A minibinder against the universal stress protein UspA

Target sequence: MTPEDSETPPGPAAAPEMGRIFLVVIDDTDELKPALEYACLRAKRSNGRVAMLYVIPPVEFEHFMFVGDVMREDRRKDAEALLQSYADRIHEISGKMPIIHLREGDRREELLKFLDTETVHVLVLGADTGKGGPGPLISSLMGKDLRRVHVPITIIPGVLNSEEIRTLTLY

Starting binder sequence: EEEEEELEEEDLEILEETEDGKTQWRLKLNVLFPNKDGENELYIAEIFIEPNDKKSIKKAKKTLKKMAKNMIKKAKKR

Predicted starting complex, target first:
């Protein structure tokens, strides 16, 4: 039996309520940045929390065992650095630690599974407003996969700056 | 702060779940710590791992512990 089996509340204060959970899907695009800031400010306003989902794509060279292992390790290290950087910013803006989820697989499918199994109140996505459209994830979620989404989706144009985001989240 | 923030193995759980007919393992780290204001903050991170892959499990544990250590240290200083 470990001490954890008797669970003692930490310190004089009880564990904090989670509040509303605003999910952001992490990538290295520029359009993520306004969406992430929006999610952070909404979470701060509602005494809620930001959750991060990063999905490492599968390596294309898995039939070459050694090469696949090296590429997967490199991708994991890149994910760690990216997640740490955004986690620092989320904590700074929202005032609370983010919830960090790291998965491997198809980004679209892992997101849909996540929404089915984890507590999420709002999904926040950044949209590329260029001629190529908002990106395959948003396109899929607004089309075929919409029936698998049971939470509100907020789409933030990637061209919004911090002042515009702050104004939109005042209330 | 000179205190080392070594995370105990007890803060780490390996959770087994079946999804789409396949068994997956996830490594979950939950740490409740007092911040600089004396209020409890909760750090939660999880990563999916290959079942029974000792190398993958070891790397995932290292990743989660490193990220948690950095974040908790910053939260106590801010």
């Amino acid at each position: 039996m470990t001490p954890e089996d008797s669970e003692t509340p930490p310190g004089p204060a009880a564990a904090p309520e989670m509040g509303r959970i605003f999910l952001v899907v992490i990538d290295d695009t520029d359009e993520l940045k306004p969406a992430l800031e929006y999610a952070c400010l909404r979470a701060k306003r509602s005494n809620g929390r930001v959750a991060m989902l990063y999905v490492i794509p599968p390596v294309e060279f898995e039939h070459f065992m050694f090469v696949g292992d090296v590429m997967r390790e490199d991708r994991r290290k890149d994910a760690e650095a990216l997640l740490q950087s955004y986690a620092d910013r989320i904590h700074e803006i929202s005032g609370k630690m983010p919830i960090i989820h790291l998965r491997e697989g198809d980004r679209r499918e892992e997101l849909l599974k996540f929404l089915d199994t984890e507590t999420v109140h709002v999904l926040v996505l950044g949209a590329d407003t260029g001629k190529g459209g908002p990106g395959p994830l948003i396109s899929s979620l607004m089309g075929k996969d919409l029936r698998r989404v049971h939470v509100p989706i907020t789409i933030i144009p990637g061209v919004l700056n911090s002042e515009e985001i702050r104004t939109l989240t005042l209330y | 702060e000179e205190e080392e923030e070594e995370l105990e193995e007890e803060d780490l759980e390996i959770l087994e779940e079946t999804e789409d007919g396949k068994t997956q393992w996830r490594l979950k780290l939950n740490v409740l710590f007092p911040n600089k204001d004396g209020e409890n903050e909760l750090y939660i991170a999880e990563i999916f791992i290959e079942p029974n892959d000792k190398k993958s499990i070891k790397k995932a544990k290292k990743t989660l512990k490193k990220m948690a250590k950095n974040m908790i240290k910053k939260a106590k200083k801010r």

The target was an alphaproteobacterial member of the family of universal stress protein UspA and related nucleotide-binding proteins. The third strand of the 78-residue binder lay along a target strand, with binder Ile44, Glu46 and Phe48 forming backbone hydrogen bonds to target Ile100 and Leu102. Alongside, the binder's helix met a helical face of the target running from Glu73 to Asp88. Nothing was measured in the laboratory: all structures and effects on binding are computed predictions.

Trial 1. The edit p.Ile47Lys left computed binding about level with the starting design, which remained the running best. This third-strand position rested against target Leu102 with either residue, suggesting that the hydrocarbon stem of lysine could stand in for isoleucine.

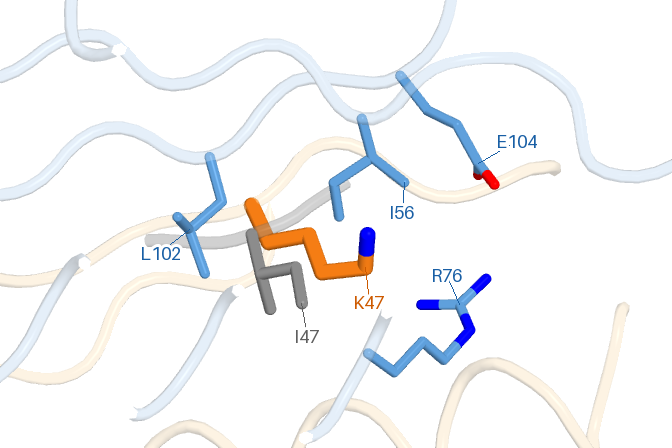
The edit p.Ile47Lys near target Arg76 and Leu102, with the old side chain in gray, the new one in orange and target residues in blue. These views use one predicted model apiece and draw its polar contacts as dashes; some don't hold up in repeat predictions, and the text doesn't count them.

Trial 2. The pair p.Asn40His + p.Met71Ile gave a predicted loss and was dropped. Binder Asn40 had only grazed target Ala13 and Pro16, whereas Met71, on the binder helix, had lain against target Gln84, Ala87, Asp88 and Met97. The variant could not be placed reliably. A β-branched isoleucine may have fitted that helical site poorly, but neither edit was tested alone.

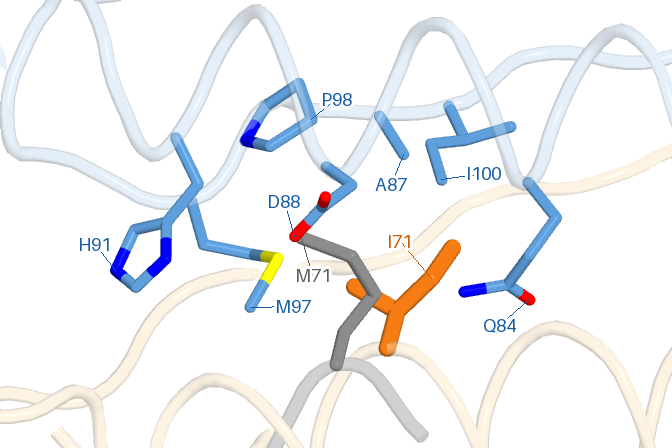
The edit p.Met71Ile among target Gln84, Ala87, Asp88 and Met97.

Trial 3. With p.Glu50Tyr, computed binding went up sharply, and the variant became the running best. The glutamate, in a binder loop, had found no lasting partner, while tyrosine lay against target Arg72. An aromatic ring suits the flat, charged end of arginine, and this contact probably outweighed losses elsewhere, including the salt bridge from binder Lys66 to target Glu80. Binder Glu17 and Glu19 also gained salt bridges to target Lys113.

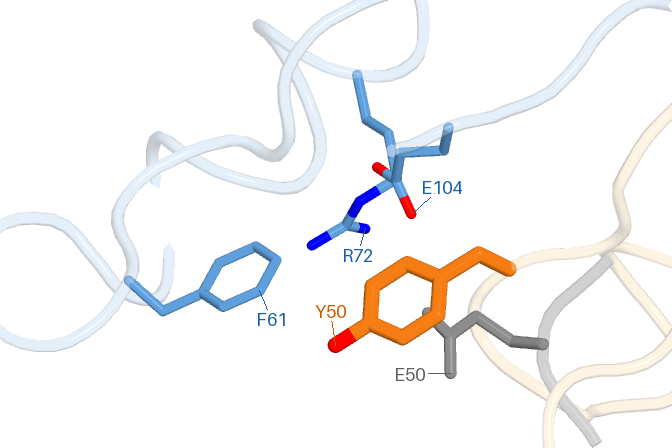
The edit p.Glu50Tyr near target Phe61, Arg72 and Glu104, with the old binder laid onto the new pose.

Trial 4. The combination p.Arg26Phe + p.Pro51Tyr was computed to be strongly unfavorable and was discarded. Arg26, on the binder's second strand, had leaned on target Arg103 and formed a salt bridge with target Glu110; binder Pro51 had made no persistent contact. No dependable pose emerged for the variant. Removal of the charge, or of proline's restraint on its loop, could have been responsible.

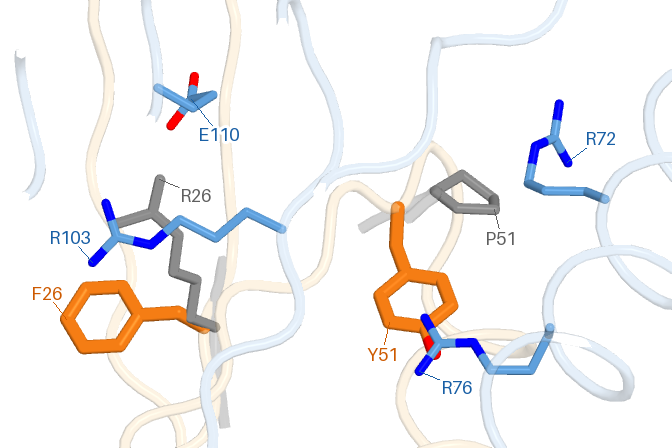
The edits p.Arg26Phe + p.Pro51Tyr near target Arg72, Arg76, Arg103 and Glu110, with the variant laid onto the earlier pose.

Trial 5. After p.Lys28Arg the modelled interface deteriorated, so lysine stayed. This second-strand position, previously without a regular partner, acquired a salt bridge to target Glu118, while binder Met71 lost contact with target Asp88. These changes do not clearly explain the result, but an added salt bridge was evidently no guarantee of improvement.

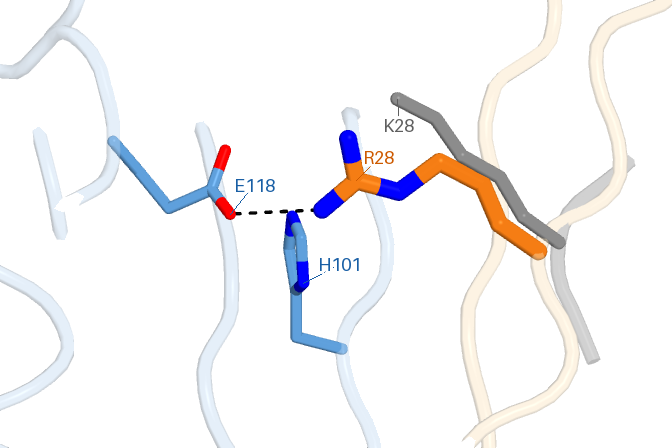
The edit p.Lys28Arg beside target His101 and Glu118.

Trial 6. A large predicted loss followed p.Gln24Trp, which was not kept. The glutamine, on the binder's second strand, had brushed target Glu104, whereas tryptophan held no stable contact. Binder Arg26 left target Arg103 and gained a salt bridge to target Glu118, and binder Glu17 lost its bridge to target Lys113. The bulky ring may have disturbed its neighbors while contributing nothing itself.

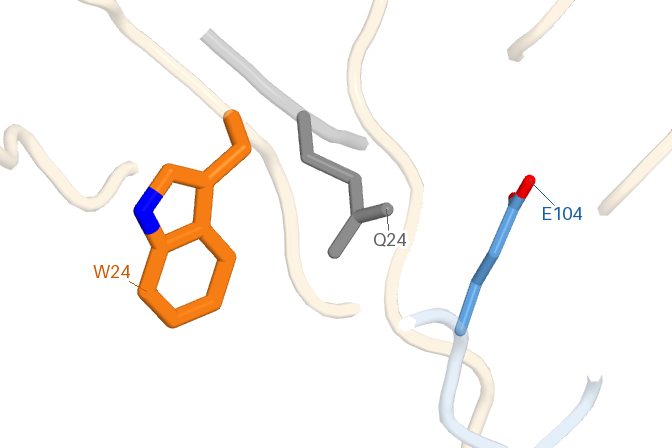
The edit p.Gln24Trp beside target Glu104.

Trial 7. The pair p.Leu12Phe + p.Phe48Asp made the design more likely to bind, by the model, and both edits entered the running best. Binder position 12, on the first strand, had no sustained target contact in either form. Binder Asp48 gave up the phenylalanine's contacts with target Ile56 and Arg76, but kept the backbone pairing with target Leu102 and added a hydrogen bond to the backbone of target Glu104. A carboxylate plausibly suited a site flanked by target Arg76 and Arg103, although the contributions of the two edits were not separated.

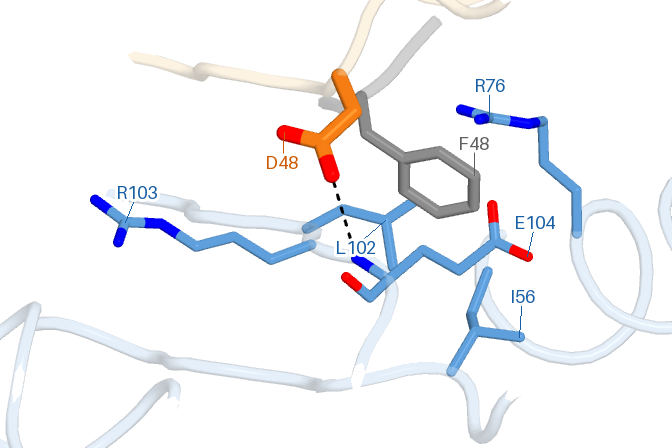
The edit p.Phe48Asp among target Ile56, Arg76, Leu102, Arg103 and Glu104.

Trial 8. With p.Glu19Gly + p.Met71Tyr, computed binding went down and the running best stood. Glycine removed the salt bridge from the binder's first strand to target Lys113. Tyrosine hydrogen-bonded to target His91 but lacked methionine's contacts with target Gln84 and Ala87, and binder Phe33 and Glu41 came away from target Met97. Either edit could account for the loss.

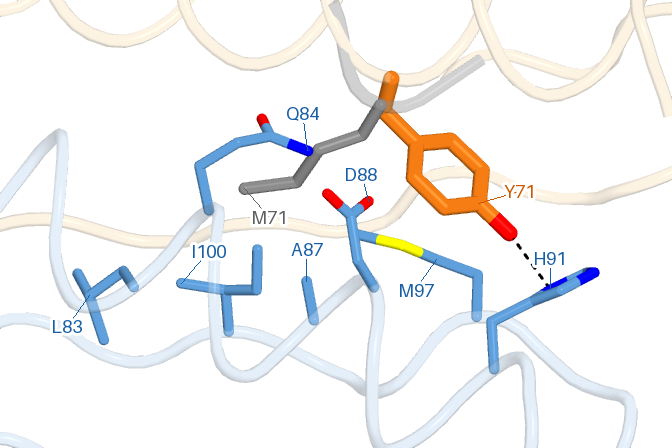
The edit p.Met71Tyr among target Gln84, Ala87, His91 and Met97.

Trial 9. The charge reversal p.Arg26Asp made the design far less likely to bind, by the model, and was rejected. The binder's arginine had rested against target Arg103 despite their like charges. Aspartate, seemingly the natural complement, settled on no partner, and binder Lys59 lost its salt bridge to target Glu73. The position probably needed arginine's reach, and nearby target Glu110 may have repelled an acid.

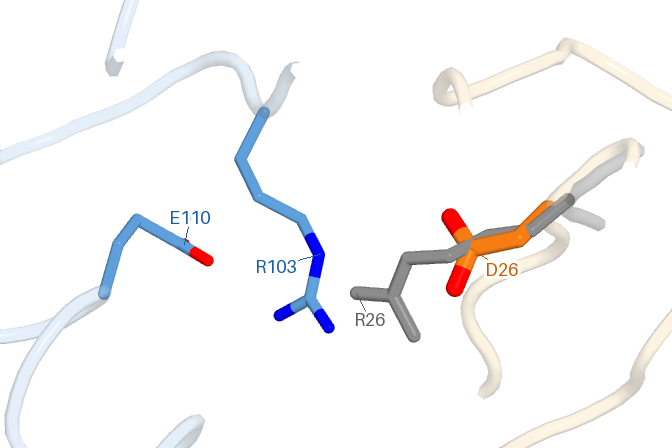
The edit p.Arg26Asp near target Arg103 and Glu110.

Trial 10. Under p.Pro34Lys + p.Ala45Pro the modelled interface deteriorated severely, and neither edit was retained. Binder Pro34 had made no lasting contact, but binder Ala45 had sat against target Ile100 in the middle of the paired strand. The variant's placement was uncertain. Proline lacks an amide hydrogen and distorts strands, making it the likelier cause, though its effect was not isolated.

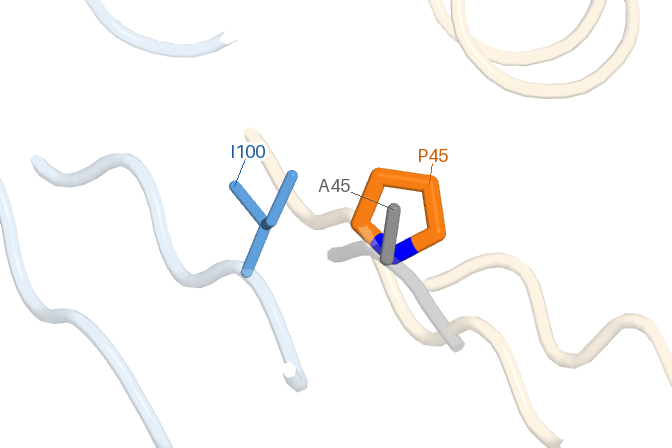
The edit p.Ala45Pro beside target Ile100.

Trial 11. The adjacent edits p.Ile47Thr + p.Asp48Asn were computed to be unfavorable and were set aside. Binder Thr47 stayed against target Leu102 and added a hydrogen bond to its backbone, while binder Asn48 preserved the bond to target Glu104. With local contacts largely intact, the missing negative charge was one possible explanation, and the more polar threonine another.

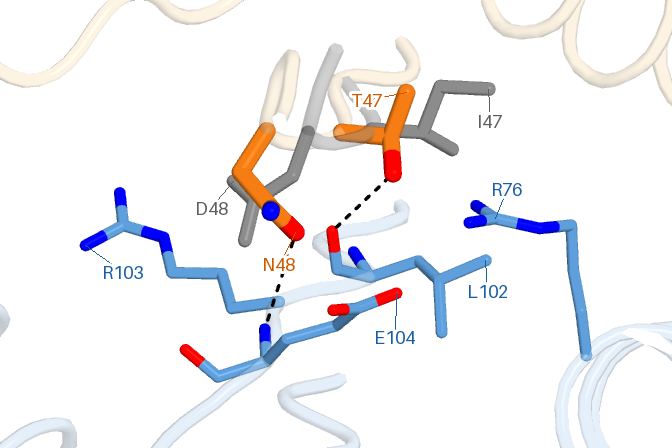
The edits p.Ile47Thr + p.Asp48Asn near target Arg76, Leu102, Arg103 and Glu104.

Trial 12. The pair p.Glu17Gln + p.Glu46Ser produced no appreciable predicted change and was not adopted. Binder position 17 skimmed target Thr117 before and after. Binder Ser46 kept the backbone pairing with target Ile100 and Leu102, hydrogen-bonded to target His101 and Arg103, and removed a negative charge from beside target Glu118. The main chain seemed to matter more there than the side chain.

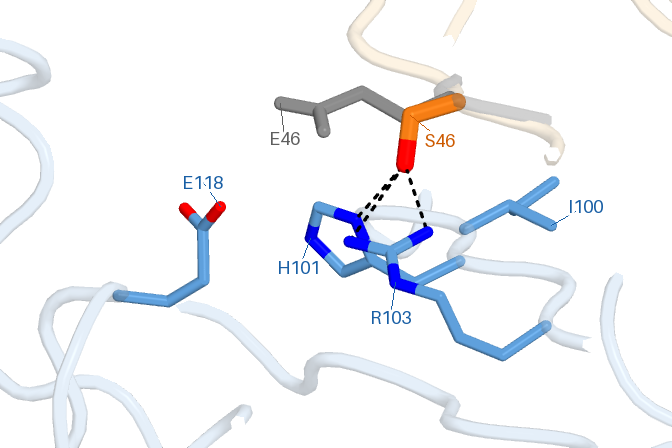
The edit p.Glu46Ser near target Ile100, His101, Arg103 and Glu118.

Trial 13. With p.Glu46Ser + p.Arg78Tyr, computed binding held steady, as did the running best. Serine again maintained the strand pairing. At the binder's C terminus, tyrosine exchanged a salt bridge with target Glu92 for a glancing contact with target His91. Binder Lys66 regained its bridge to target Glu80 while binder Tyr50 left target Arg72, so gains and losses may have cancelled.

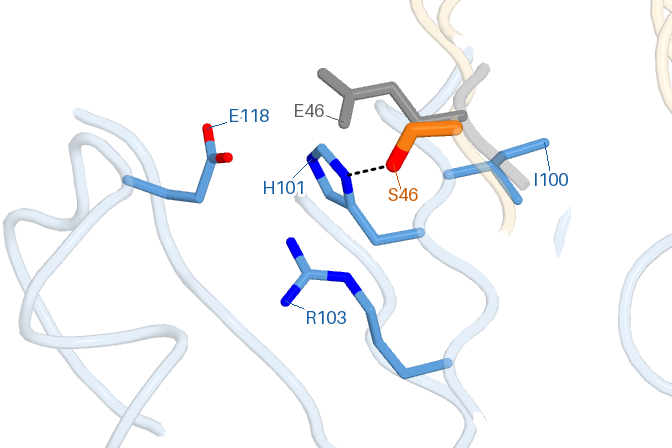
The edit p.Glu46Ser with target Ile100, His101, Arg103 and Glu118.

Trial 14. On its own, p.Asp48Asn brought a predicted loss, and aspartate was retained. Asparagine still paired with target Leu102 and touched target Arg103, but lacked the hydrogen bond to the backbone of target Glu104. That bond had survived in trial 11, which also lost ground. The shared change was removal of the charge, pointing to an electrostatic benefit from an acid near the target's arginines.

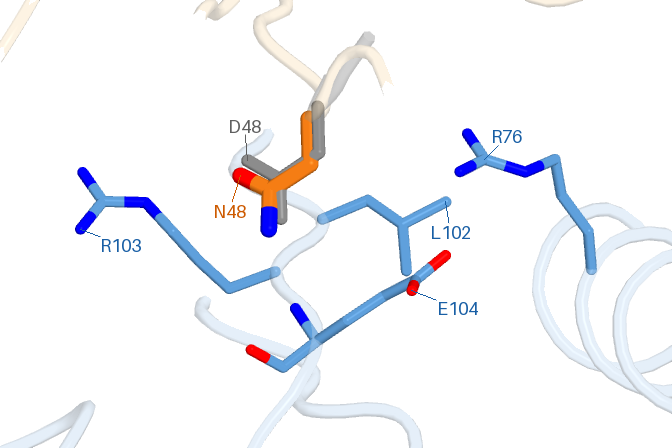
The edit p.Asp48Asn among target Arg76, Leu102, Arg103 and Glu104.

Trial 15. The edit p.Ile44Val was computed to be roughly neutral and was not carried forward. The shorter side chain no longer reached target Met18, but the residue still lay against target Ile99 and paired with the backbone of target Ile100. The outlying contact therefore appeared dispensable.

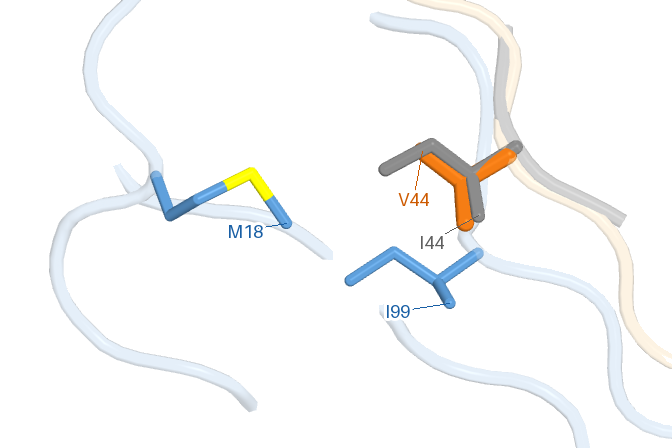
The edit p.Ile44Val beside target Met18 and Ile99.

Trial 16. After p.Tyr50Phe the design was about as likely to bind, by the model, and tyrosine stayed. Either ring rested on target Arg72. This suggested that the benefit in trial 3 owed little to the hydroxyl and more to replacing glutamate with an aromatic ring.

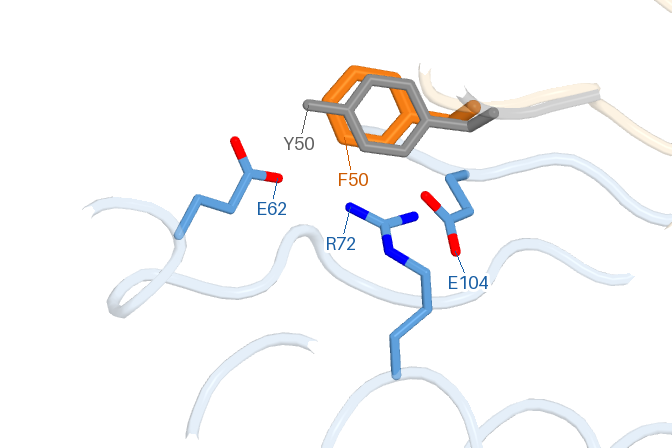
The edit p.Tyr50Phe near target Glu62, Arg72 and Glu104.

Trial 17. With p.Met71Asn the modelled interface improved, giving a new running best. Asparagine, on the binder helix, kept contact with target Met97 and replaced methionine's packing against target Gln84 and Ala87 with a hydrogen bond to that glutamine. Binder Glu41 gained contact with target Lys96, although it and binder Phe33 ceased to pack against target Met97. A compact amide probably suited this partly polar patch. Neither isoleucine nor tyrosine offered such a group, but both had been tried only alongside other edits.

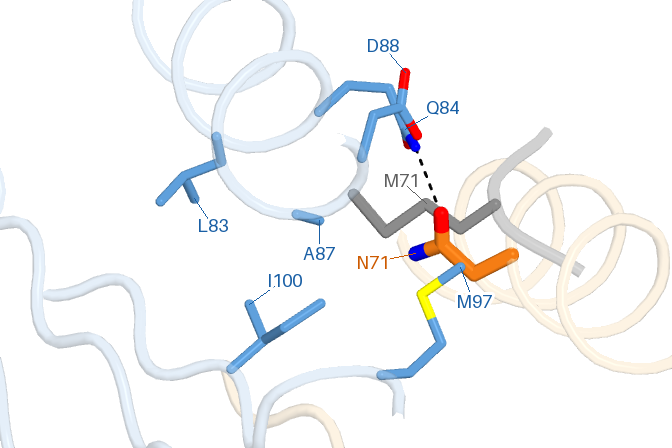
The edit p.Met71Asn among target Gln84, Ala87, Asp88 and Met97.

The best design overall carried p.Leu12Phe + p.Phe48Asp + p.Glu50Tyr + p.Met71Asn. It showed a large predicted gain over the start, and its interface was modelled with confidence.

Final binder sequence: EEEEEELEEEDFEILEETEDGKTQWRLKLNVLFPNKDGENELYIAEIDIYPNDKKSIKKAKKTLKKMAKNNIKKAKKR

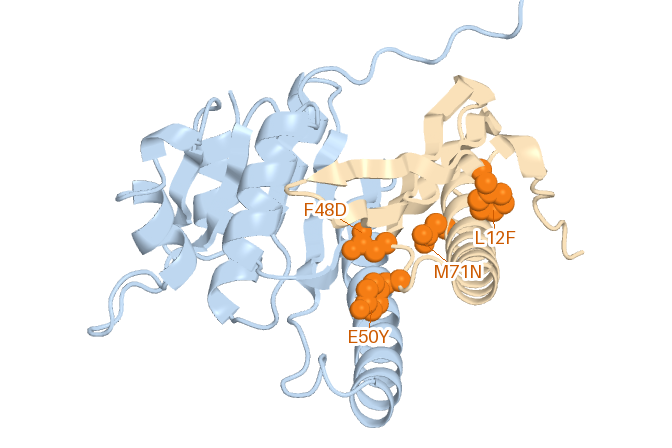
The whole final complex, with the target in pale blue, the binder in pale orange and side chains that differ from the start as orange spheres.

Against this target, the predictions favor a regular binder strand whose positions 44, 46 and 48 pair with the backbone of target Ile100 and Leu102. Some side chains along it have latitude, since valine at 44, serine at 46 and lysine at 47 were tolerated. The clearer preferences are for aspartate at binder position 48 near target Arg76 and Arg103, an aromatic ring at binder 50 against target Arg72, arginine at binder 26 reaching target Arg103 and Glu110, and a small amide at binder 71 for target Gln84. Salt bridges from binder Glu19, Lys59 and Lys74 to target Lys113, Glu73 and Asp88, respectively, also belong to the modelled interface, though their individual worth was not established.

In the binder, the predictions argue against an acid at 26, a neutral amide at 48, tryptophan at 24, arginine at 28 and, less certainly, proline within the paired strand.